# Substitutions in a minibinder against a response regulator

Target, a response regulator: MTHAQNHTILLAEDDRSAREVTALVLEAEGYHVITTSNGTRALNILLQDATIGLLVSDIHMPGGIDGIELAQRVQMNRQIRIMLISADPRGSFAYFPENVTFLSKPYDRRALLGAVGGLLHGALM

Starting binder: QSYEWLRRMREEARKNPELRERFLKVYDSFGFLNIDEERARRMLKRLQEVFEEVLAKQKKRKKQ

Predicted structure:
């Protein structure tokens, strides 16, 4: 349970316009957002910055590791909340990591903020 | 260049309730945030237009 509303989120999204819109939506809610377009770079950022509390990543990202592999590698090294995003159905993946939230494309503002809020502010006793 | 405008939009949206309210109307008019690259680009263009309108309005009020 947190008392602060100002959490840091890493957003990994390869489409520049989608990345920028999503960051604007999240920052308007009070979150700090770090952005990247590449899964391998996302992993390096996460391993170097312990202040990041949530990873939001597309599963399908070219030019590096994909979002499922990213989640697996991050979970091996630290405890962090993770949300993966895809237009493909959740059940279509032969492997999906445990304790990772899935958000389907397309999503609206409320679905995004509800999922993020649940991950960062949930876990009530 | 374009990163500078995006950074300013992000910072100002955190501070400015009028801008946030205008941005909410843009988001809601498009419905989904992340359908495809073209729709995301169109949404970003609308947000930038709204941002410039709000800045122009604020500059006008400061001169008064």
């Amino acid at each position: 349970m947190t008392h602060a509303q100002n959490h840091t989120i890493l957003l990994a999204e390869d489409d520049r316009s989608a990345r920028e819109v999503t960051a604007l939506v999240l920052e308007a809610e009070g979150y700090h957002v770090i952005t990247t377009s590449n899964g391998t770079r996302a992993l390096n950022i996460l391993l170097q910055d312990a202040t990041i509390g949530l990873l939001v990543s597309d599963i399908h990202m070219p030019g590096g590791i994909d979002g499922i592999e990213l989640a697996q590698r991050v979970q091996m090294n630290r405890q962090i909340r993770i949300m993966l995003i895809s237009a493909d159905p959740r059940g279509s993946f032969a492997y999906f990591p445990e304790n990772v939230t899935f958000l389907s494309k397309p999503y609206d503002r409320r679905a995004l903020l509800g999922a993020v809020g649940g991950l960062l502010h949930g876990a009530l006793m | 260049q374009s990163y500078e405008w995006l950074r300013r939009m992000r910072e100002e949206a955190r501070k400015n309730p009028e801008l946030r309210e205008r941005f909410l109307k843009v988001y809601d008019s498009f419905g989904f945030l992340n359908i495809d690259e073209e729709r995301a680009r169109r949404m970003l263009k609308r947000l930038q237009e709204v941002f410039e309108e709000v800045l122009a309005k604020q500059k006008k009020r400061k001169k008064q």

All structures and binding outcomes described here were computed rather than measured.

## 1. Y3S and N34E

With Y3S and N34E, predicted binding came out about equal to that of the parent, the starting design. In the binder's N-terminal loop, serine lost the contact that Y3 had made with target R16. Loop residue N34 had hydrogen-bonded to target Y107; glutamate instead formed a salt bridge with target K105 and touched A18. It also approached the target's acidic E13 and D58, so repulsion may have offset the attraction. Neither substitution was kept.

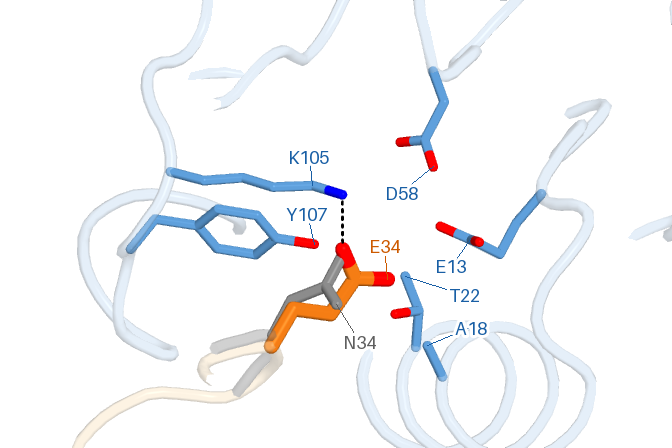
N34E near target E13, D58, K105 and Y107, with the old side chain gray, the new one orange and target residues blue. Dashes in these pictures mark polar contacts in a single prediction; the text follows the consensus of the predictions, so the two can differ.

## 2. R10N and F32L

With R10N and F32L introduced, computed affinity held steady, and the parent stayed. From helix 1, binder R10 had lain against target A23, L24 and E27, forming a salt bridge with E27 and a hydrogen bond to the V33 backbone. The shorter asparagine reached only L24 and E27, hydrogen-bonding to the latter. At binder position 32, leucine met target P106, Y107 and D108 as phenylalanine had, suggesting that the ring was dispensable.

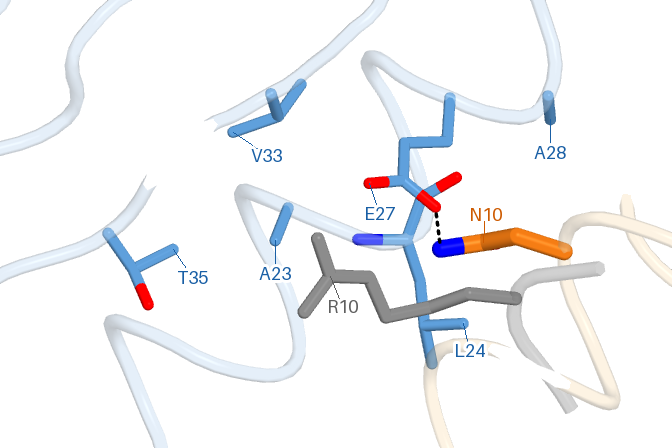
R10N beside target A23, L24, E27 and V33.

## 3. R10Y and R14S

The R10Y/R14S mutant was impaired in predicted binding and was dropped. Both substitutions removed positive charge from helix 1 near target E27, which binder R10 had paired with and R14 had only grazed. Losing both arginines may have weakened attraction to that acid, but the mutant could not be placed reliably, so its contacts were unknown.

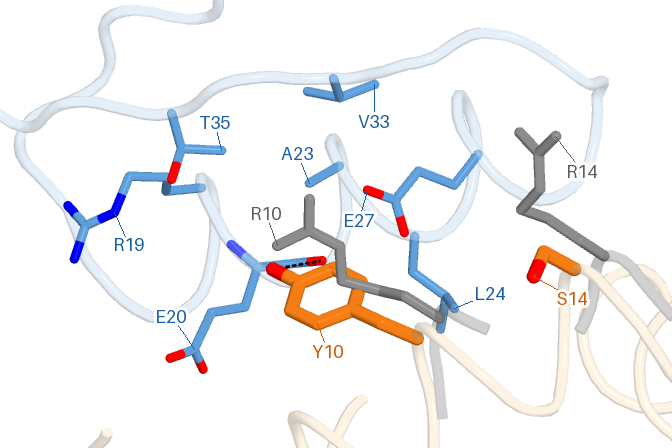
R10Y and R14S with target E20, A23, L24, E27 and V33.

## 4. L44F and L47P

L44F with L47P seemed to hurt modelled binding, so the parent was retained. In helix 3, binder L44 had rested on target S17, E20 and V21, while L47 lay at the fringe of the interface. No dependable binding geometry emerged. Proline lacks the backbone NH needed for helical hydrogen bonding, and phenylalanine is bulkier than leucine, so either helix distortion or crowding could have been responsible.

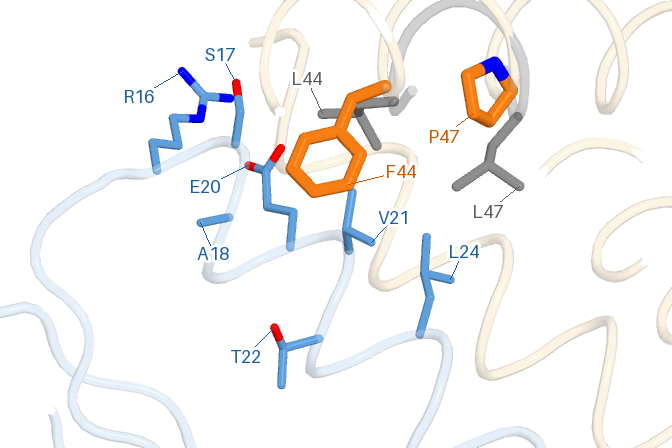
L44F and L47P laid onto the parent's pose, near target S17, E20, V21 and L24.

## 5. Y27R and G31R

The Y27R/G31R mutant was predicted to bind far worse than the parent and was discarded. Binder Y27, in helix 2, had leaned on target V25 and R109, and loop residue G31 had skimmed target D108 and R109. The mutant's placement was uncertain. Plausibly, the arginines repelled R109 while depriving hydrophobic V25 of an aromatic partner.

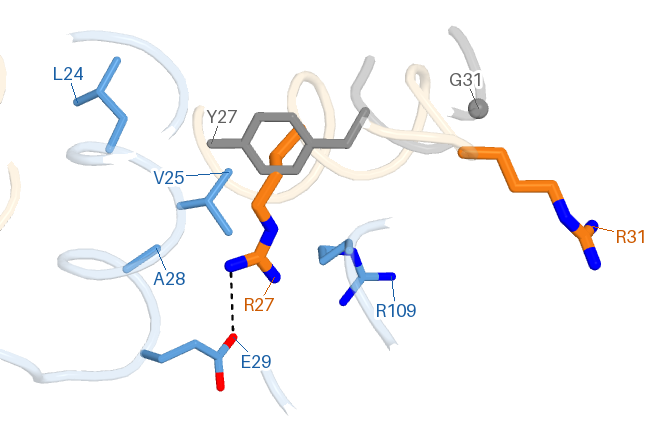
Y27R and G31R with target V25, E29 and R109.

## 6. Y3I and Y27R

Y3I with Y27R was computed to reduce affinity, and the parent stood. Again the complex was too uncertain to show what replaced the contacts of binder Y3 with target R16, or of binder Y27 with target V25 and R109. Since position 3 had tolerated serine and both Y27R mutants had fared poorly, arginine was the likelier cause, although it was never tested alone.

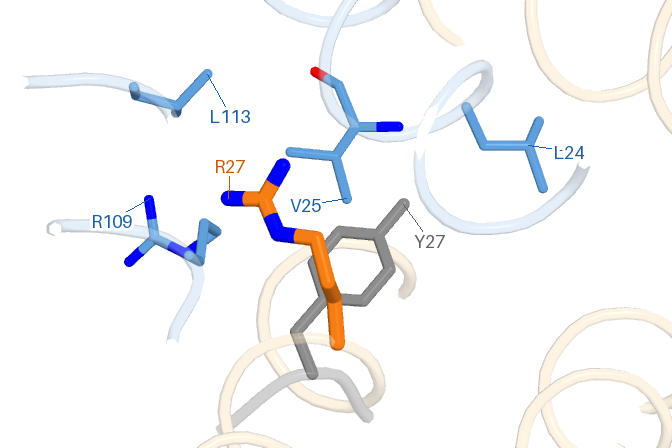
Y27R laid onto the parent's pose, near target L24, V25, R109 and L113.

## 7. L6V and R14Y

With L6V and R14Y, modelled binding came out level with the parent's, and neither was adopted. In helix 1, the smaller valine preserved leucine's contact with target E20. Tyrosine at binder position 14 stayed peripheral like the arginine before it, just brushing target E27 and G30. These small changes in contact fitted the outcome.

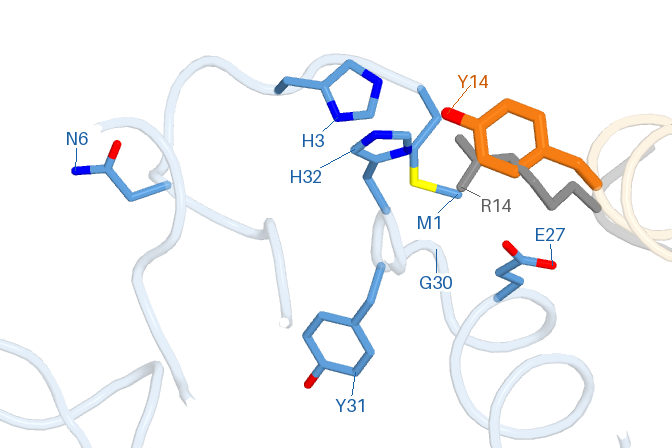
R14Y near target E27, G30 and Y31.

## 8. R10Y and E37K

With R10Y and E37K introduced, predicted affinity stayed about the same, leaving the parent in place. Tyrosine still covered target A23, L24 and E27 but lost arginine's salt bridge and hydrogen bond. In helix 3, lysine replaced a glutamate that had sat near the like-charged target D15, though it formed no salt bridge. A loss and a gain may have cancelled, or both may have been minor. R10Y was thus tolerated here, with binder R14 intact.

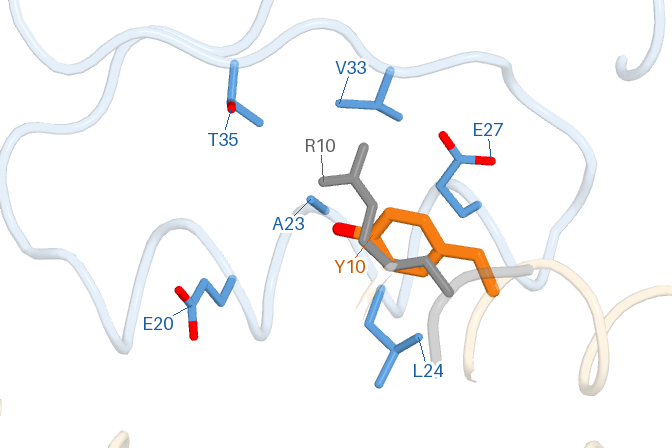
R10Y against target A23, L24, E27 and V33.

## 9. Y3D and R10M

The Y3D/R10M mutant was essentially unchanged in computed binding and was not kept. Aspartate gave up tyrosine's contact with target R16 and brought negative charge near target E20. Methionine retained contact with target L24 and E27 without arginine's polar bonds. Every tolerated replacement at binder position 10 had touched those residues, suggesting that covering them mattered more than charge.

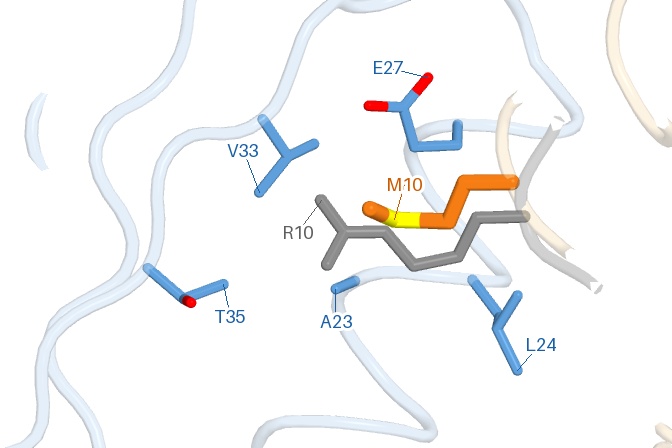
R10M beside target A23, L24 and E27.

## 10. Y3W and A40R

Y3W with A40R appeared to help predicted binding greatly, and this mutant became the parent. The larger tryptophan extended across target S17 as well as R16. In helix 3, binder A40 had sat against target S17 and A18; arginine instead reached D15 and formed a salt bridge.

Elsewhere, binder L6 gained contact with target S17 and V21, and binder A13 with target L24. Binder L33 left target V25 and Y107, losing its backbone hydrogen bond to the latter. The benefit could have come from either substitution or from this wider rearrangement.

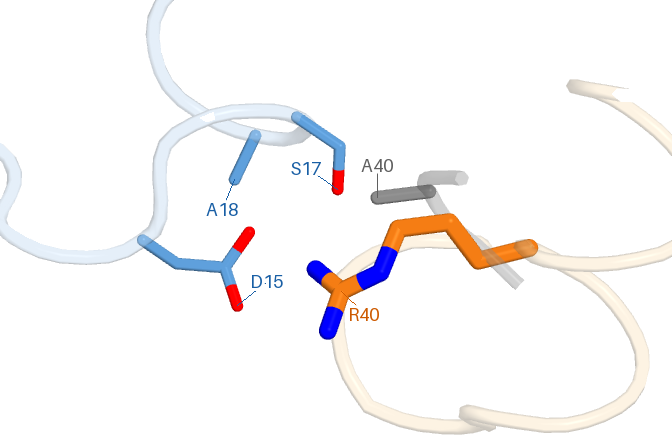
A40R with target D15, S17 and A18.

## 11. R14D and I35V

The R14D/I35V mutant was judged far worse in predicted binding than the new parent and was rejected. In that parent, binder R14 formed a salt bridge with target E27, which the short, acidic aspartate could not replace. Trimming loop residue I35 to valine removed its steady contact with target P106. The recently gained contacts of binder L6 and A13 also vanished while L33 regained its old ones, suggesting that the rearrangement had been undone.

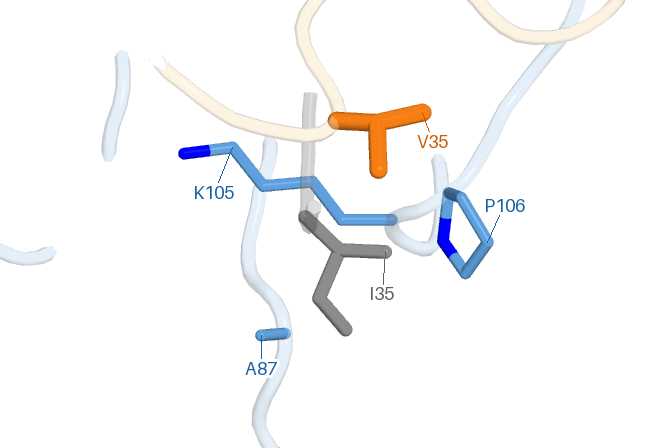
I35V near target A87, K105 and P106.

## 12. L24Y and N34L

L24Y with N34L sharply reduced computed affinity, so the parent stayed. Binder L24, in helix 2, had fitted against target A28 and R109; tyrosine kept R109, lost A28 and hydrogen-bonded to target E29. Leucine at binder position 34 touched target A18, V21 and Y107 but could not reproduce asparagine's hydrogen bond to the Y107 backbone. The binder shifted, and its W3 and L6 lost contacts, which may have outweighed the local gains.

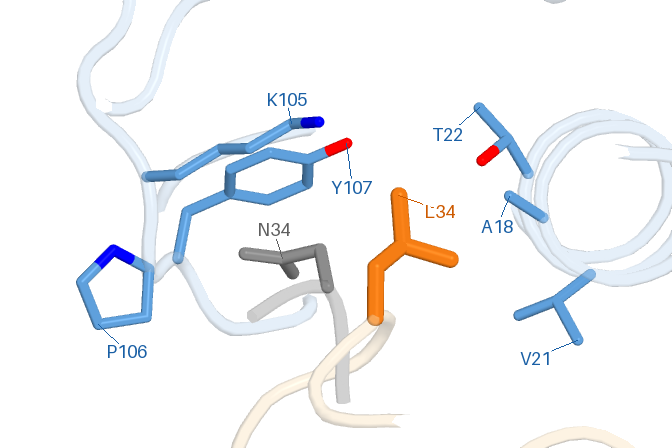
N34L among target A18, V21, K105 and Y107.

## 13. R7M and R40Q

With R7M and R40Q, expected binding came out about equal to the parent's, and neither was carried forward. In helix 1, methionine settled against target E20, which binder R7 had scarcely reached. Glutamine at binder position 40 exchanged the salt bridge with target D15 for a hydrogen bond to S17. That bridge therefore seemed replaceable, at least alongside the added contact at position 7.

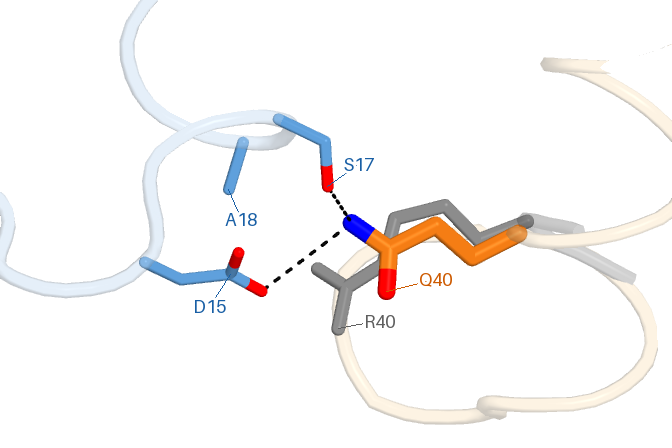
R40Q beside target D15, S17 and A18.

## 14. D28E and R40K

With D28E and R40K introduced, predicted affinity fell, and the parent was retained. Both substitutions conserved charge, and both salt bridges survived: binder position 28, in helix 2, with target R109, and binder position 40 with target D15. The contacts did not explain the decline, a reminder that preserving a charge pair does not guarantee an equivalent design.

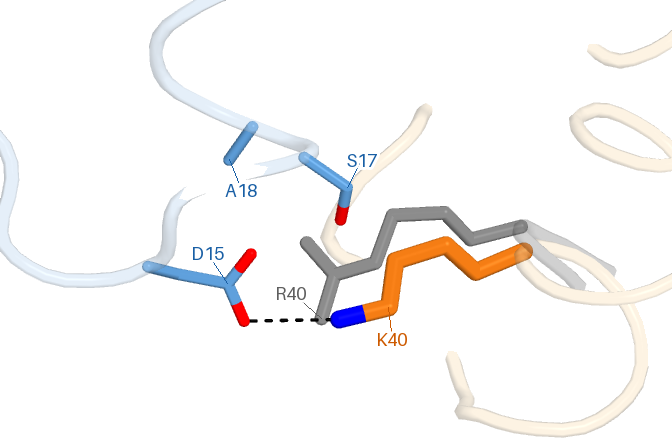
R40K with target D15, S17 and A18.

## 15. A13G and L24D

The A13G/L24D mutant was severely impaired in modelled binding and was discarded. Glycine removed the methyl group that binder A13 had placed against target L24. Aspartate at binder position 24 gained a salt bridge with target R109 but lost contact with A28, while binder L6 and F23 both came off target V21. Lost hydrophobic contact probably outweighed the new charge pair. Both new residues also favor helices less than those they replaced.

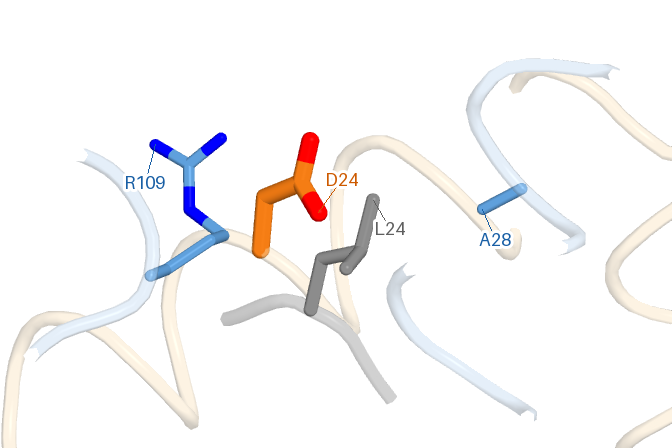
Binder L24D beside target A28 and R109.

## 16. Y27L and N34V

Y27L with N34V seemed to weaken computed binding, and the parent stood. Binder Y27 had spanned target V21, V25 and R109, whereas leucine reached only V21. Valine at binder position 34 touched target A18 in place of K105 and Y107. Together with the Y27R mutants, this suggested a need for tyrosine's broad ring, although valine may have shared the blame.

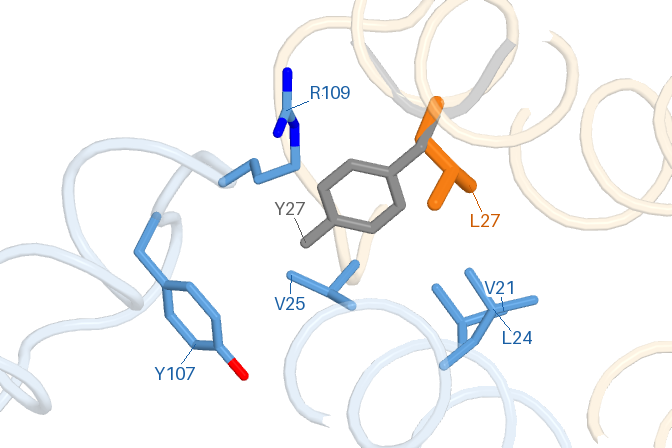
Y27L near target V21, V25 and R109.

## 17. R7P and N34P

The R7P/N34P mutant was predicted to bind better than the parent and replaced it. Proline at binder position 7 rested on target E20, which arginine had only grazed. Proline 34 made no steady target contact, giving up K105 and Y107. The backbone of binder S2 gained a hydrogen bond to target R16, and binder R40 gained one to target S17, while binder W3, L6 and M43 lost contacts.

Proline is generally easier to accommodate in a loop or near a helix's start than in its middle. It may have stiffened the binder usefully here, but neither substitution could be credited separately.

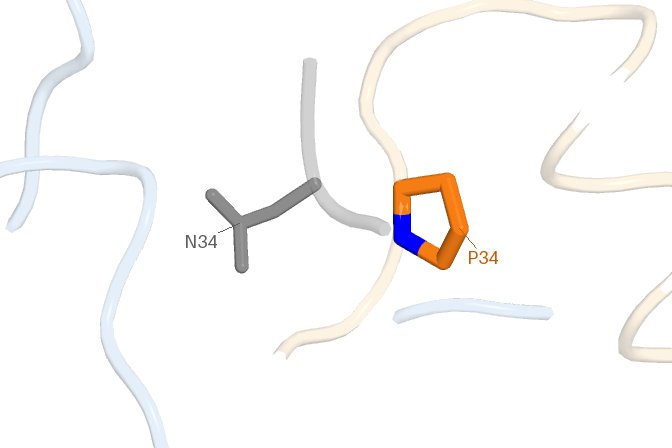
N34P, with the old binder laid onto the new pose and no target residue near enough to be drawn.

## What the target wants from a binder

The best design carried Y3W, R7P, N34P and A40R. It was predicted to bind far better than the starting design, with a confidently modelled interface.

Final binder: QSWEWLPRMREEARKNPELRERFLKVYDSFGFLPIDEERRRRMLKRLQEVFEEVLAKQKKRKKQ

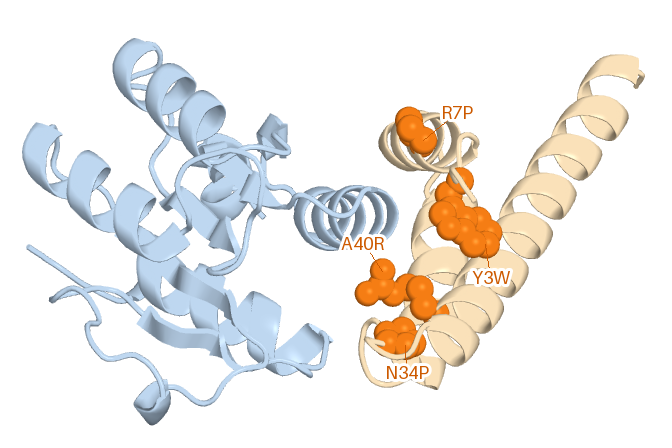
The final complex, with the target pale blue, the binder pale orange and the side chains from Y3W, R7P, N34P and A40R as orange spheres.

The predictions favor hydrophobic coverage of the target helix bearing V21, L24, V25 and A28, supplied by binder A13, F23, L24, Y27 and L33. Within that group, they point to keeping alanine at 13, leucine at 24 and a broad aromatic at 27. Binder L6, P7 and L44 extended the coverage toward target S17 and E20, and binder F32 met target P106, a role that leucine also filled.

Around this patch, the predictions favor complementary polar groups: binder R10 and R14 toward target E27, binder D28 toward target R109, and arginine or possibly glutamine at binder position 40 toward target D15 or S17. Position 10 tolerated varied side chains, and position 34 needed no direct contact. Tryptophan at 3 accompanied the largest gain, although it had no steady contact in the final model.

They argue against arginine at binder position 27, acids at 14 or 24, proline within helix 3, and leucine or valine at 34. Even the conservative D28E/R40K pair was disfavored. Because every mutant carried two substitutions, these preferences for individual positions remain inferences.